# Editing a minibinder against a YlxR domain protein

The starting design was a helical minibinder of 71 residues, set against a YlxR domain-containing protein from unclassified Chloroflexota.

Target sequence: MAKHIPQRTCIACRTARAKRELVRVVRTDVNHIQADATGKKAGRGAYLCRQRECWEEVLSSRGRLEHALKLQAPLDPQDLVRLREFAATLPPRPIETAVRQNKTE

Starting binder: SEADEIRRLAEAAKKLPSSSLDDIAERMSKMAAKYNDRLKEILNDASDIIAQNMGDREKYIRELDYLMEQL

The binder presented acidic side chains to a positively charged surface. On its helix 2, Asp22 and Glu26 formed salt bridges with target Arg44, and Glu26 also reached target Arg27. On helix 3, Asn44 hydrogen-bonded to the backbone of a target loop, Asp45 paired with target Arg8 and Lys19, and Asp48 paired with target Arg24. On helix 4, Glu63 and Tyr66 met target His4.

All structures and outcomes here come from computation, not from measurements of binding. Each round edited the baseline, the best binder up to that point.

## Round 1: Asp48→Asn

Asp48→Asn was predicted to be strongly harmful. The aspartate had made a salt bridge with target Arg24 and hydrogen bonds to target Tyr47 and the Gly45 backbone, whereas asparagine only rested against Tyr47. Despite some new contacts elsewhere, the edit was dropped. The two side chains are nearly the same size, so the charge probably held this network together.

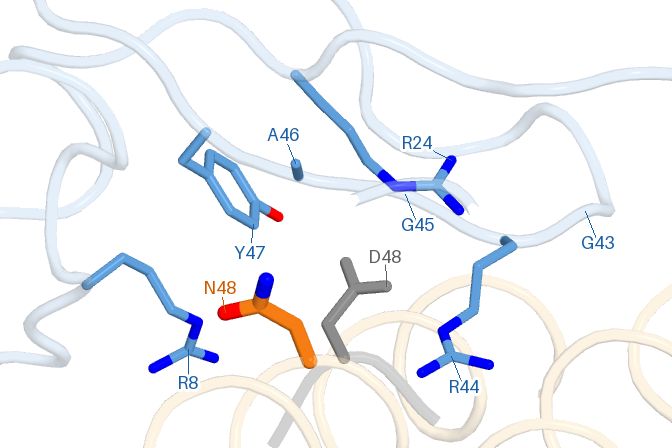
Asp48→Asn near target Arg24, Gly45 and Tyr47, with the old side chain gray, the new one orange and target residues blue. These views use one predicted model apiece and draw its polar contacts as dashes; a bond that most other predictions lack is treated as absent in the text.

## Round 2: Glu41→Asp

Glu41→Asp on helix 3 was predicted to be highly deleterious. Glutamate had only grazed target Lys19 and the Thr38–Lys40 loop. The shorter aspartate gained a salt bridge with target Lys40, while binder Asp37 lost its packing against that lysine. This exchange does not readily explain so large a penalty.

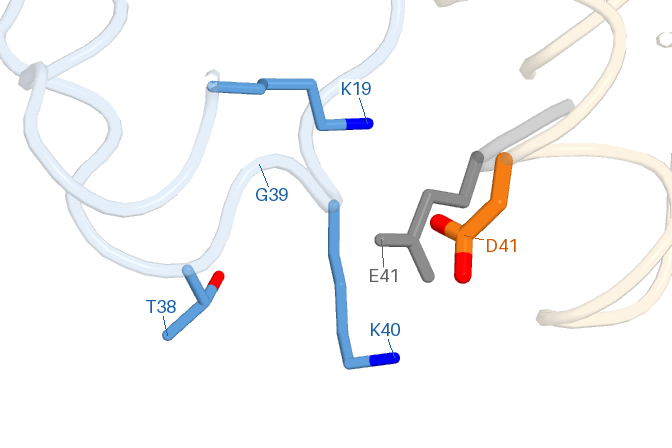
Glu41→Asp beside target Lys19, Thr38, Gly39 and Lys40.

## Round 3: Asp22→Trp and Glu69→Tyr

Together, Asp22→Trp and Glu69→Tyr were predicted to be very harmful, and the binder could no longer be placed with confidence. Asp22 had paired with target Arg44, while Glu69 had no consistent partner. Losing that salt bridge is a plausible cause, but neither edit was tried alone.

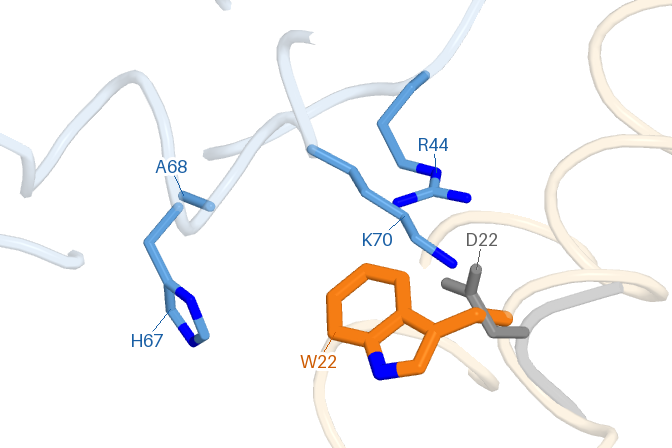
Asp22→Trp with target Arg44 and Lys70.

## Round 4: Ser29→Tyr and Asn44→Gln

Ser29→Tyr with Asn44→Gln was predicted to be harmful. Serine had lain against target Gly43 and Arg44, and tyrosine kept only Gly43. Glutamine, longer by a carbon, lost the asparagine's hydrogen bonds to the backbone of target Gly39 and Lys41. Either larger side chain may have fitted poorly, and new contacts with target Gln7 and Ala46 did not compensate.

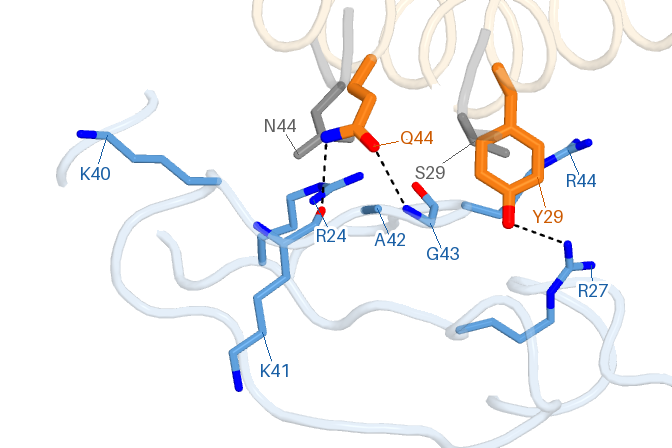
Ser29→Tyr and Asn44→Gln near target Arg24 and Lys40–Arg44.

## Round 5: Ala33→Ile and Tyr66→Leu

The combination of Ala33→Ile and Tyr66→Leu was predicted to be neutral. On helix 2, alanine had skimmed target Ala42, and isoleucine reached target Asp29. Leucine lay against target His4 as tyrosine had, suggesting that this contact did not require a ring. The baseline stayed unchanged.

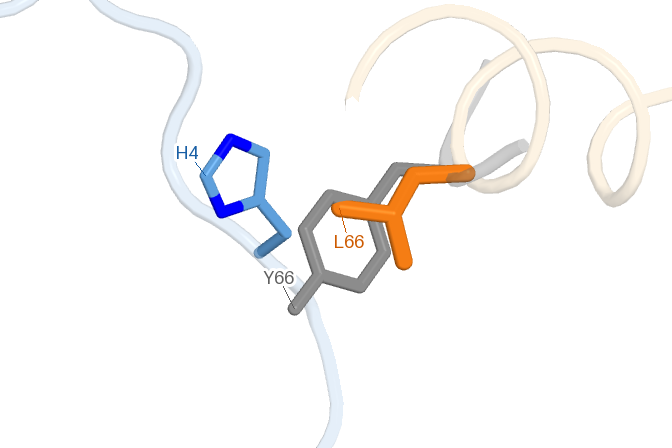
Tyr66→Leu beside target His4.

## Round 6: Ser29→Ala and Asp45→Asn

Ser29→Ala and Asp45→Asn were jointly predicted to be beneficial. Alanine preserved the serine's packing against target Gly43 and Arg44, and it generally favors a helix. Asparagine replaced the salt bridges to target Arg8 and Lys19 with hydrogen bonds, so a neutral group could serve these basic partners. Both edits entered the baseline, though their separate contributions are unknown.

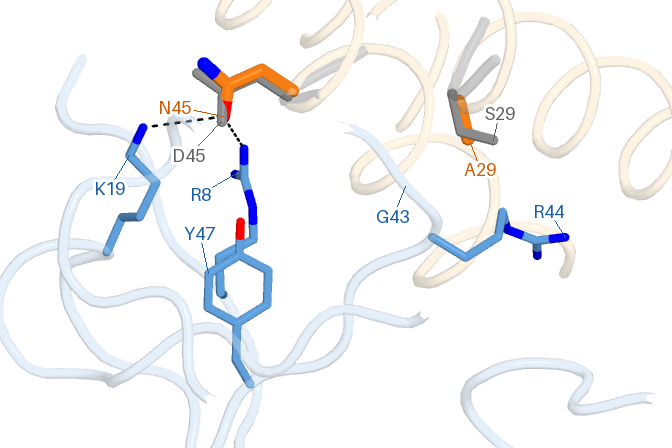
Ser29→Ala and Asp45→Asn with target Arg8, Lys19, Gly43 and Arg44.

## Round 7: Ala29→Asn

Ala29→Asn was predicted to be severely deleterious. Asparagine still touched target Gly43, but both it and binder Glu26 lost their packing against target Arg44. The space beside this glycine may have been too tight for an amide.

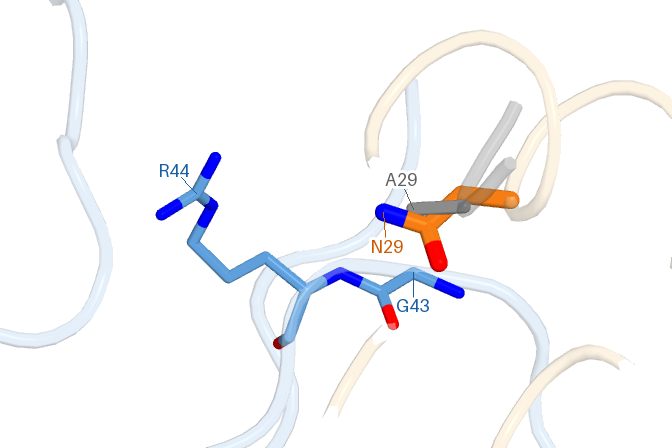
Ala29→Asn against target Gly43 and Arg44.

## Round 8: Ala29→Asp

At the same position, Ala29→Asp was predicted to be very harmful. Where alanine had fitted against target Gly43 and Arg44, aspartate left the binder's placement uncertain. A nearby arginine did not make an acid welcome, which again suggests limited room.

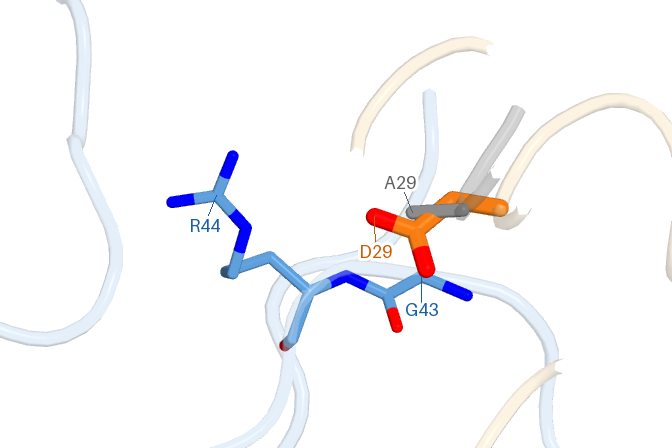
Ala29→Asp next to target Gly43 and Arg44.

## Round 9: Lys40→Arg

Lys40→Arg on helix 3 was predicted to be helpful and was carried forward. In the baseline, the binder's lysine had rested on target Ala42. Arginine kept that contact, packed against target Lys40 and hydrogen-bonded to its backbone. The charge was unchanged, so the gain probably came from the guanidinium group's greater reach and additional hydrogen-bond donors.

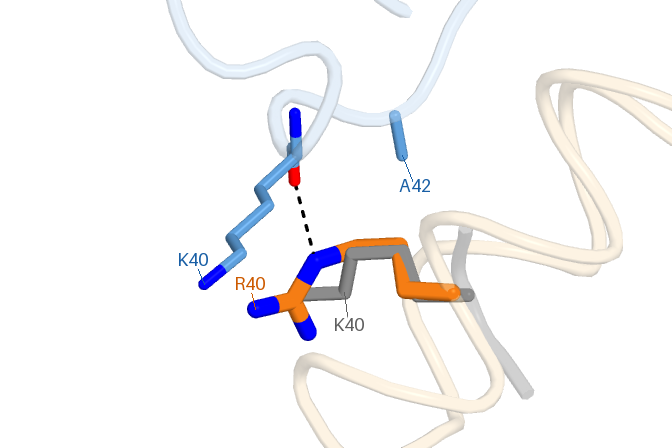
The binder's Lys40→Arg edit beside target Lys40 and Ala42.

## Round 10: Ala25→Pro and Glu26→Met

A large deleterious effect was predicted for Ala25→Pro with Glu26→Met. Proline pressed closer to target Arg44 than alanine had. Methionine lay against target Arg27 and Arg44 but could not replace the glutamate's salt bridges, and binder Asp22 lost its bridge too. Proline can also distort a helix, so either edit could have been responsible.

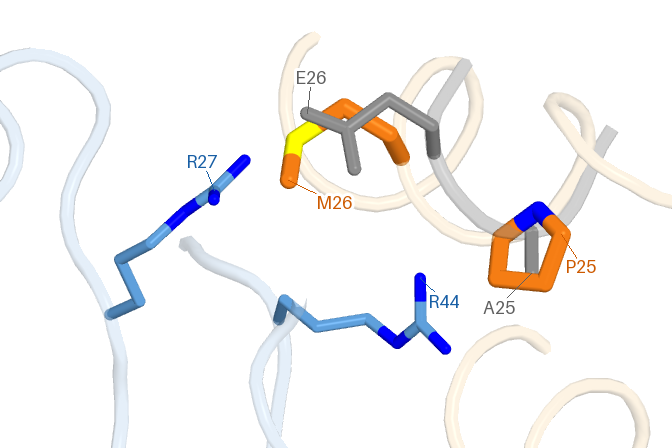
Ala25→Pro and Glu26→Met with target Arg27 and Arg44.

## Round 11: Ala25→Glu

Ala25→Glu was predicted to be strongly harmful. Alanine had scarcely reached target Arg44, whereas glutamate packed against it and formed a salt bridge. However, binder Asp22 and Glu26 both lost their bridges to that arginine. The new acid appears to have competed for a partner that was already well served.

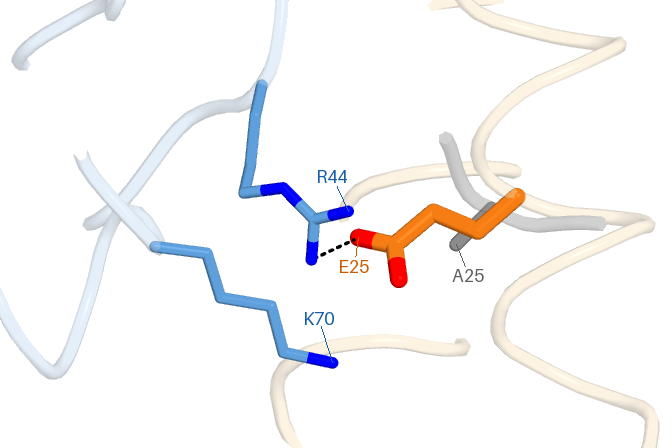
Ala25→Glu near target Arg44 and Lys70.

## Round 12: Gln52→Asn

Shortening a helix 3 side chain with Gln52→Asn was predicted to be deleterious. In this baseline, glutamine lay against target Arg8 and Thr9 and hydrogen-bonded to the Thr9 backbone. Asparagine kept the bond but lost the packing, suggesting that length mattered as well as the amide.

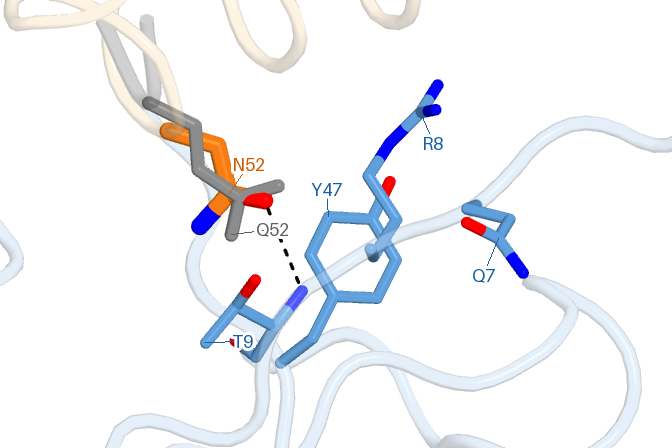
Gln52→Asn beside target Arg8 and Thr9.

## Round 13: Met31→Glu and Ala51→Val

Met31→Glu with Ala51→Val was predicted to be beneficial, and both joined the baseline. Position 31, on helix 2, had no lasting target contact before or after. On helix 3, valine packed against target Arg44, which alanine had only brushed, while binder Glu26 and Ala29 stopped packing there and Asp48 lost its packing on target Gly45. Valine may have supported the arginine's hydrocarbon stem, but an indirect benefit from Glu31 cannot be excluded.

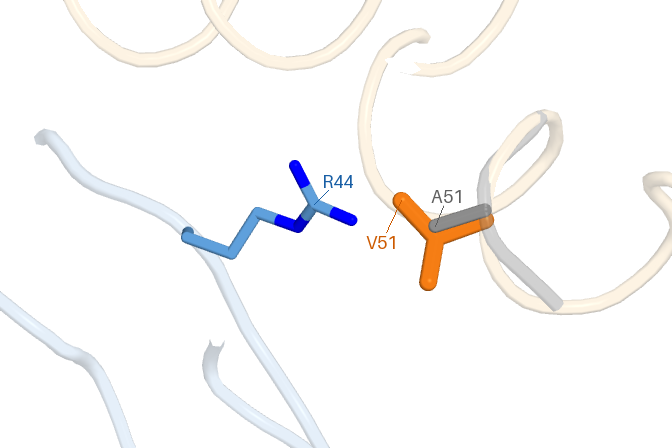
Ala51→Val against target Arg44.

## Round 14: Asn44→Thr and Glu63→Gln

The pair Asn44→Thr and Glu63→Gln was predicted to be harmful. Threonine lost the asparagine's packing on target Arg24 and its bonds to the backbone of target Gly39 and Lys41. Glutamine gave up the hydrogen bond to target His4 and only grazed target Arg8. Both sites lost polar contacts, so the cost cannot be assigned to one.

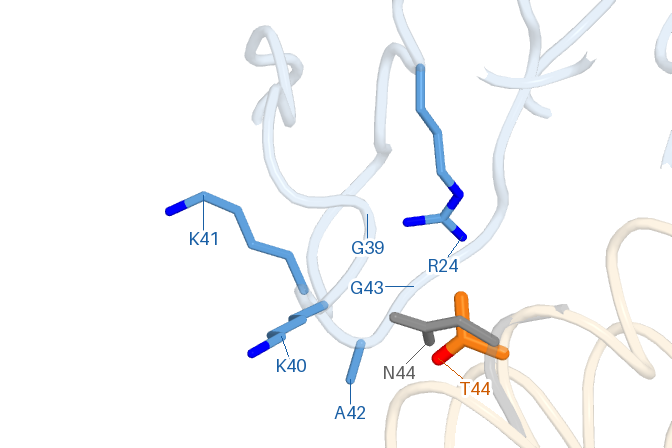
Asn44→Thr near target Arg24, Gly39 and Lys41.

## Round 15: Tyr66→Trp and Glu69→Leu

Tyr66→Trp and Glu69→Leu together were predicted to be harmless, with no real gain, and were not kept. Tryptophan took over the tyrosine's packing on target His4, and position 69 still had no regular partner. The larger ring apparently found nothing more to hold.

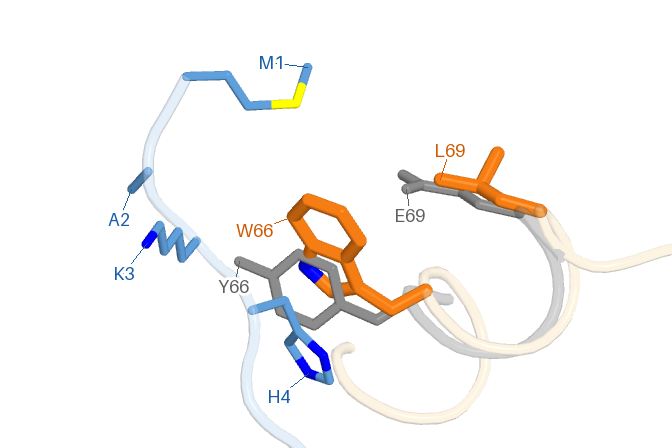
Tyr66→Trp and Glu69→Leu with target residues Met1–His4.

## Round 16: Asp22→Tyr and Ala32→Ile

Asp22→Tyr with Ala32→Ile was predicted to be highly deleterious, leaving no reliable model of the complex. Asp22 had by now been bridging target Arg44 and Lys70, and Ala32 had sat against target Ala42. The result echoed round 3, where an aromatic also replaced this acid, although crowding by isoleucine could have contributed.

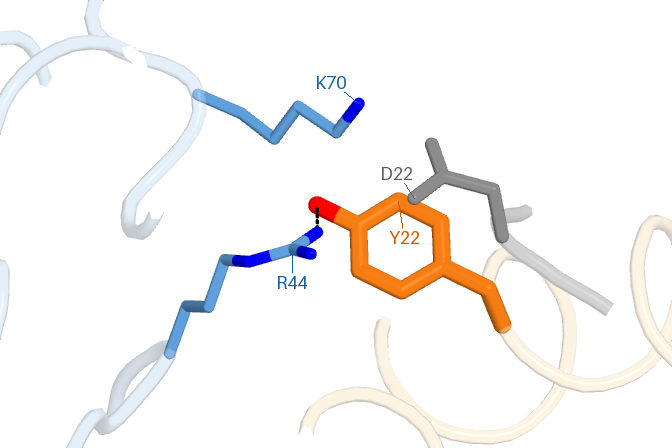
Asp22→Tyr near target Arg44 and Lys70.

## Round 17: Glu63→Ala

On its own, Glu63→Ala was predicted to be harmful. Alanine touched target Pro6 but could not make the glutamate's hydrogen bond to target His4. Target Lys19 switched from binder Asn45 to Glu41, and binder Ile49 gained packing on target Pro6 and Arg8. The lost hydrogen bonds seem to have outweighed these additions.

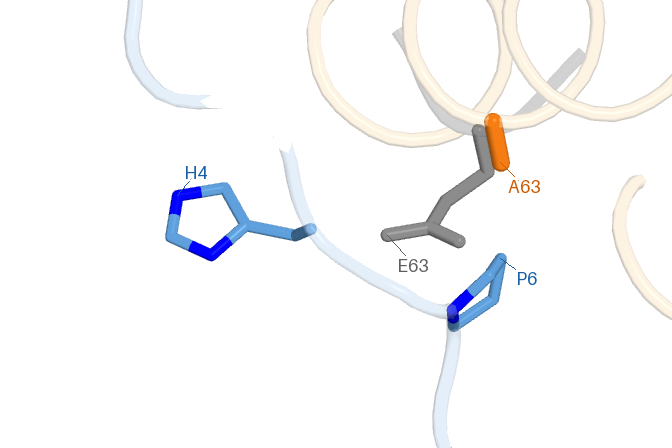
Glu63→Ala with target His4 and Pro6.

## Round 18: Gln52→Ser

Gln52→Ser was predicted to be severely harmful. Serine lost both the packing on target Arg8 and the bond to the target Thr9 backbone, making only glancing contact. Asparagine had kept that bond at a smaller cost to its own baseline, consistent with both reach and hydrogen bonding mattering here.

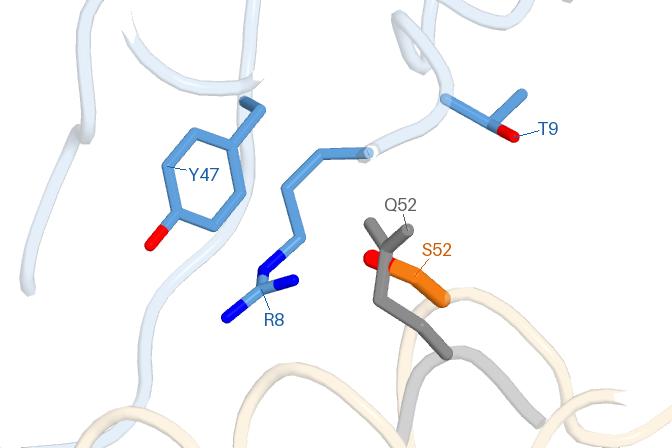
Gln52→Ser near target Arg8, Thr9 and Tyr47.

## Round 19: Ile49→Leu and Tyr66→Asn

Combining Ile49→Leu with Tyr66→Asn was predicted to be deleterious. On helix 3, leucine grazed target Arg8 just as isoleucine had, and on helix 4, asparagine still lay against target His4. The contacts do not explain the decline, and neither edit was kept.

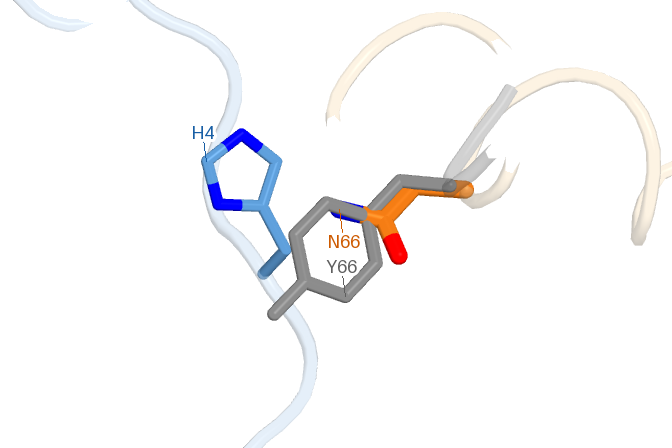
Tyr66→Asn beside target His4.

## The final design

The best design was the baseline from round 13, carrying Ser29→Ala, Met31→Glu, Lys40→Arg, Asp45→Asn and Ala51→Val. It was predicted to be far better than the start, and its interface was modelled with confidence.

Final binder: SEADEIRRLAEAAKKLPSSSLDDIAERMAKEAAKYNDRLREILNNASDIIVQNMGDREKYIRELDYLMEQL

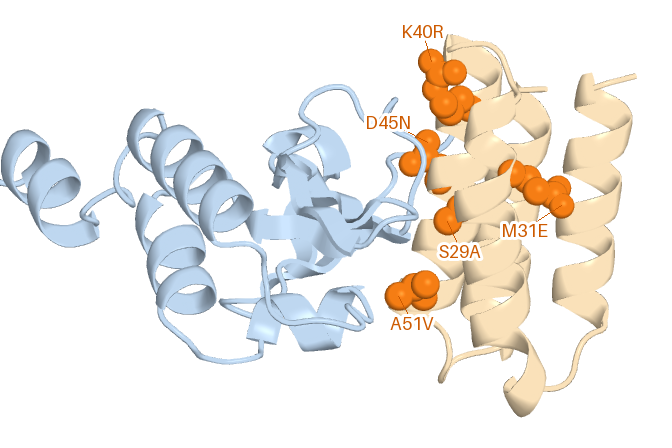
The whole final complex, with the target pale blue, the binder pale orange and side chains that differ from the start as orange spheres.

## What this target wants from a binder

The predictions favored precisely placed acids on the binder: Asp48 facing target Arg24, Gly45 and Tyr47, and Glu63 facing target His4. They also favored keeping Asp22 and Glu26 around target Arg44, although those two were only changed alongside other edits.

Hydrogen bonds to the target's backbone were the other main theme. Binder Arg40 and Gln52 appeared to need long polar side chains to reach target Lys40 and Thr9. Binder Asn44 held the target's Gly39–Lys41 loop in a way that neither glutamine nor threonine reproduced.

A small residue suited binder position 29, against target Gly43. Neutral Asn45 and hydrophobic Val51 each belonged to a favorable pair of edits. Position 66 accepted tyrosine, leucine or tryptophan against target His4, with leucine and tryptophan tried only in pairs.

The predictions argued against neutralizing binder Asp48, shortening Glu41 or Gln52, putting larger polar residues at position 29, and adding a competing acid at position 25. Even on this basic surface, a new salt bridge was no guarantee of improvement when it displaced existing contacts.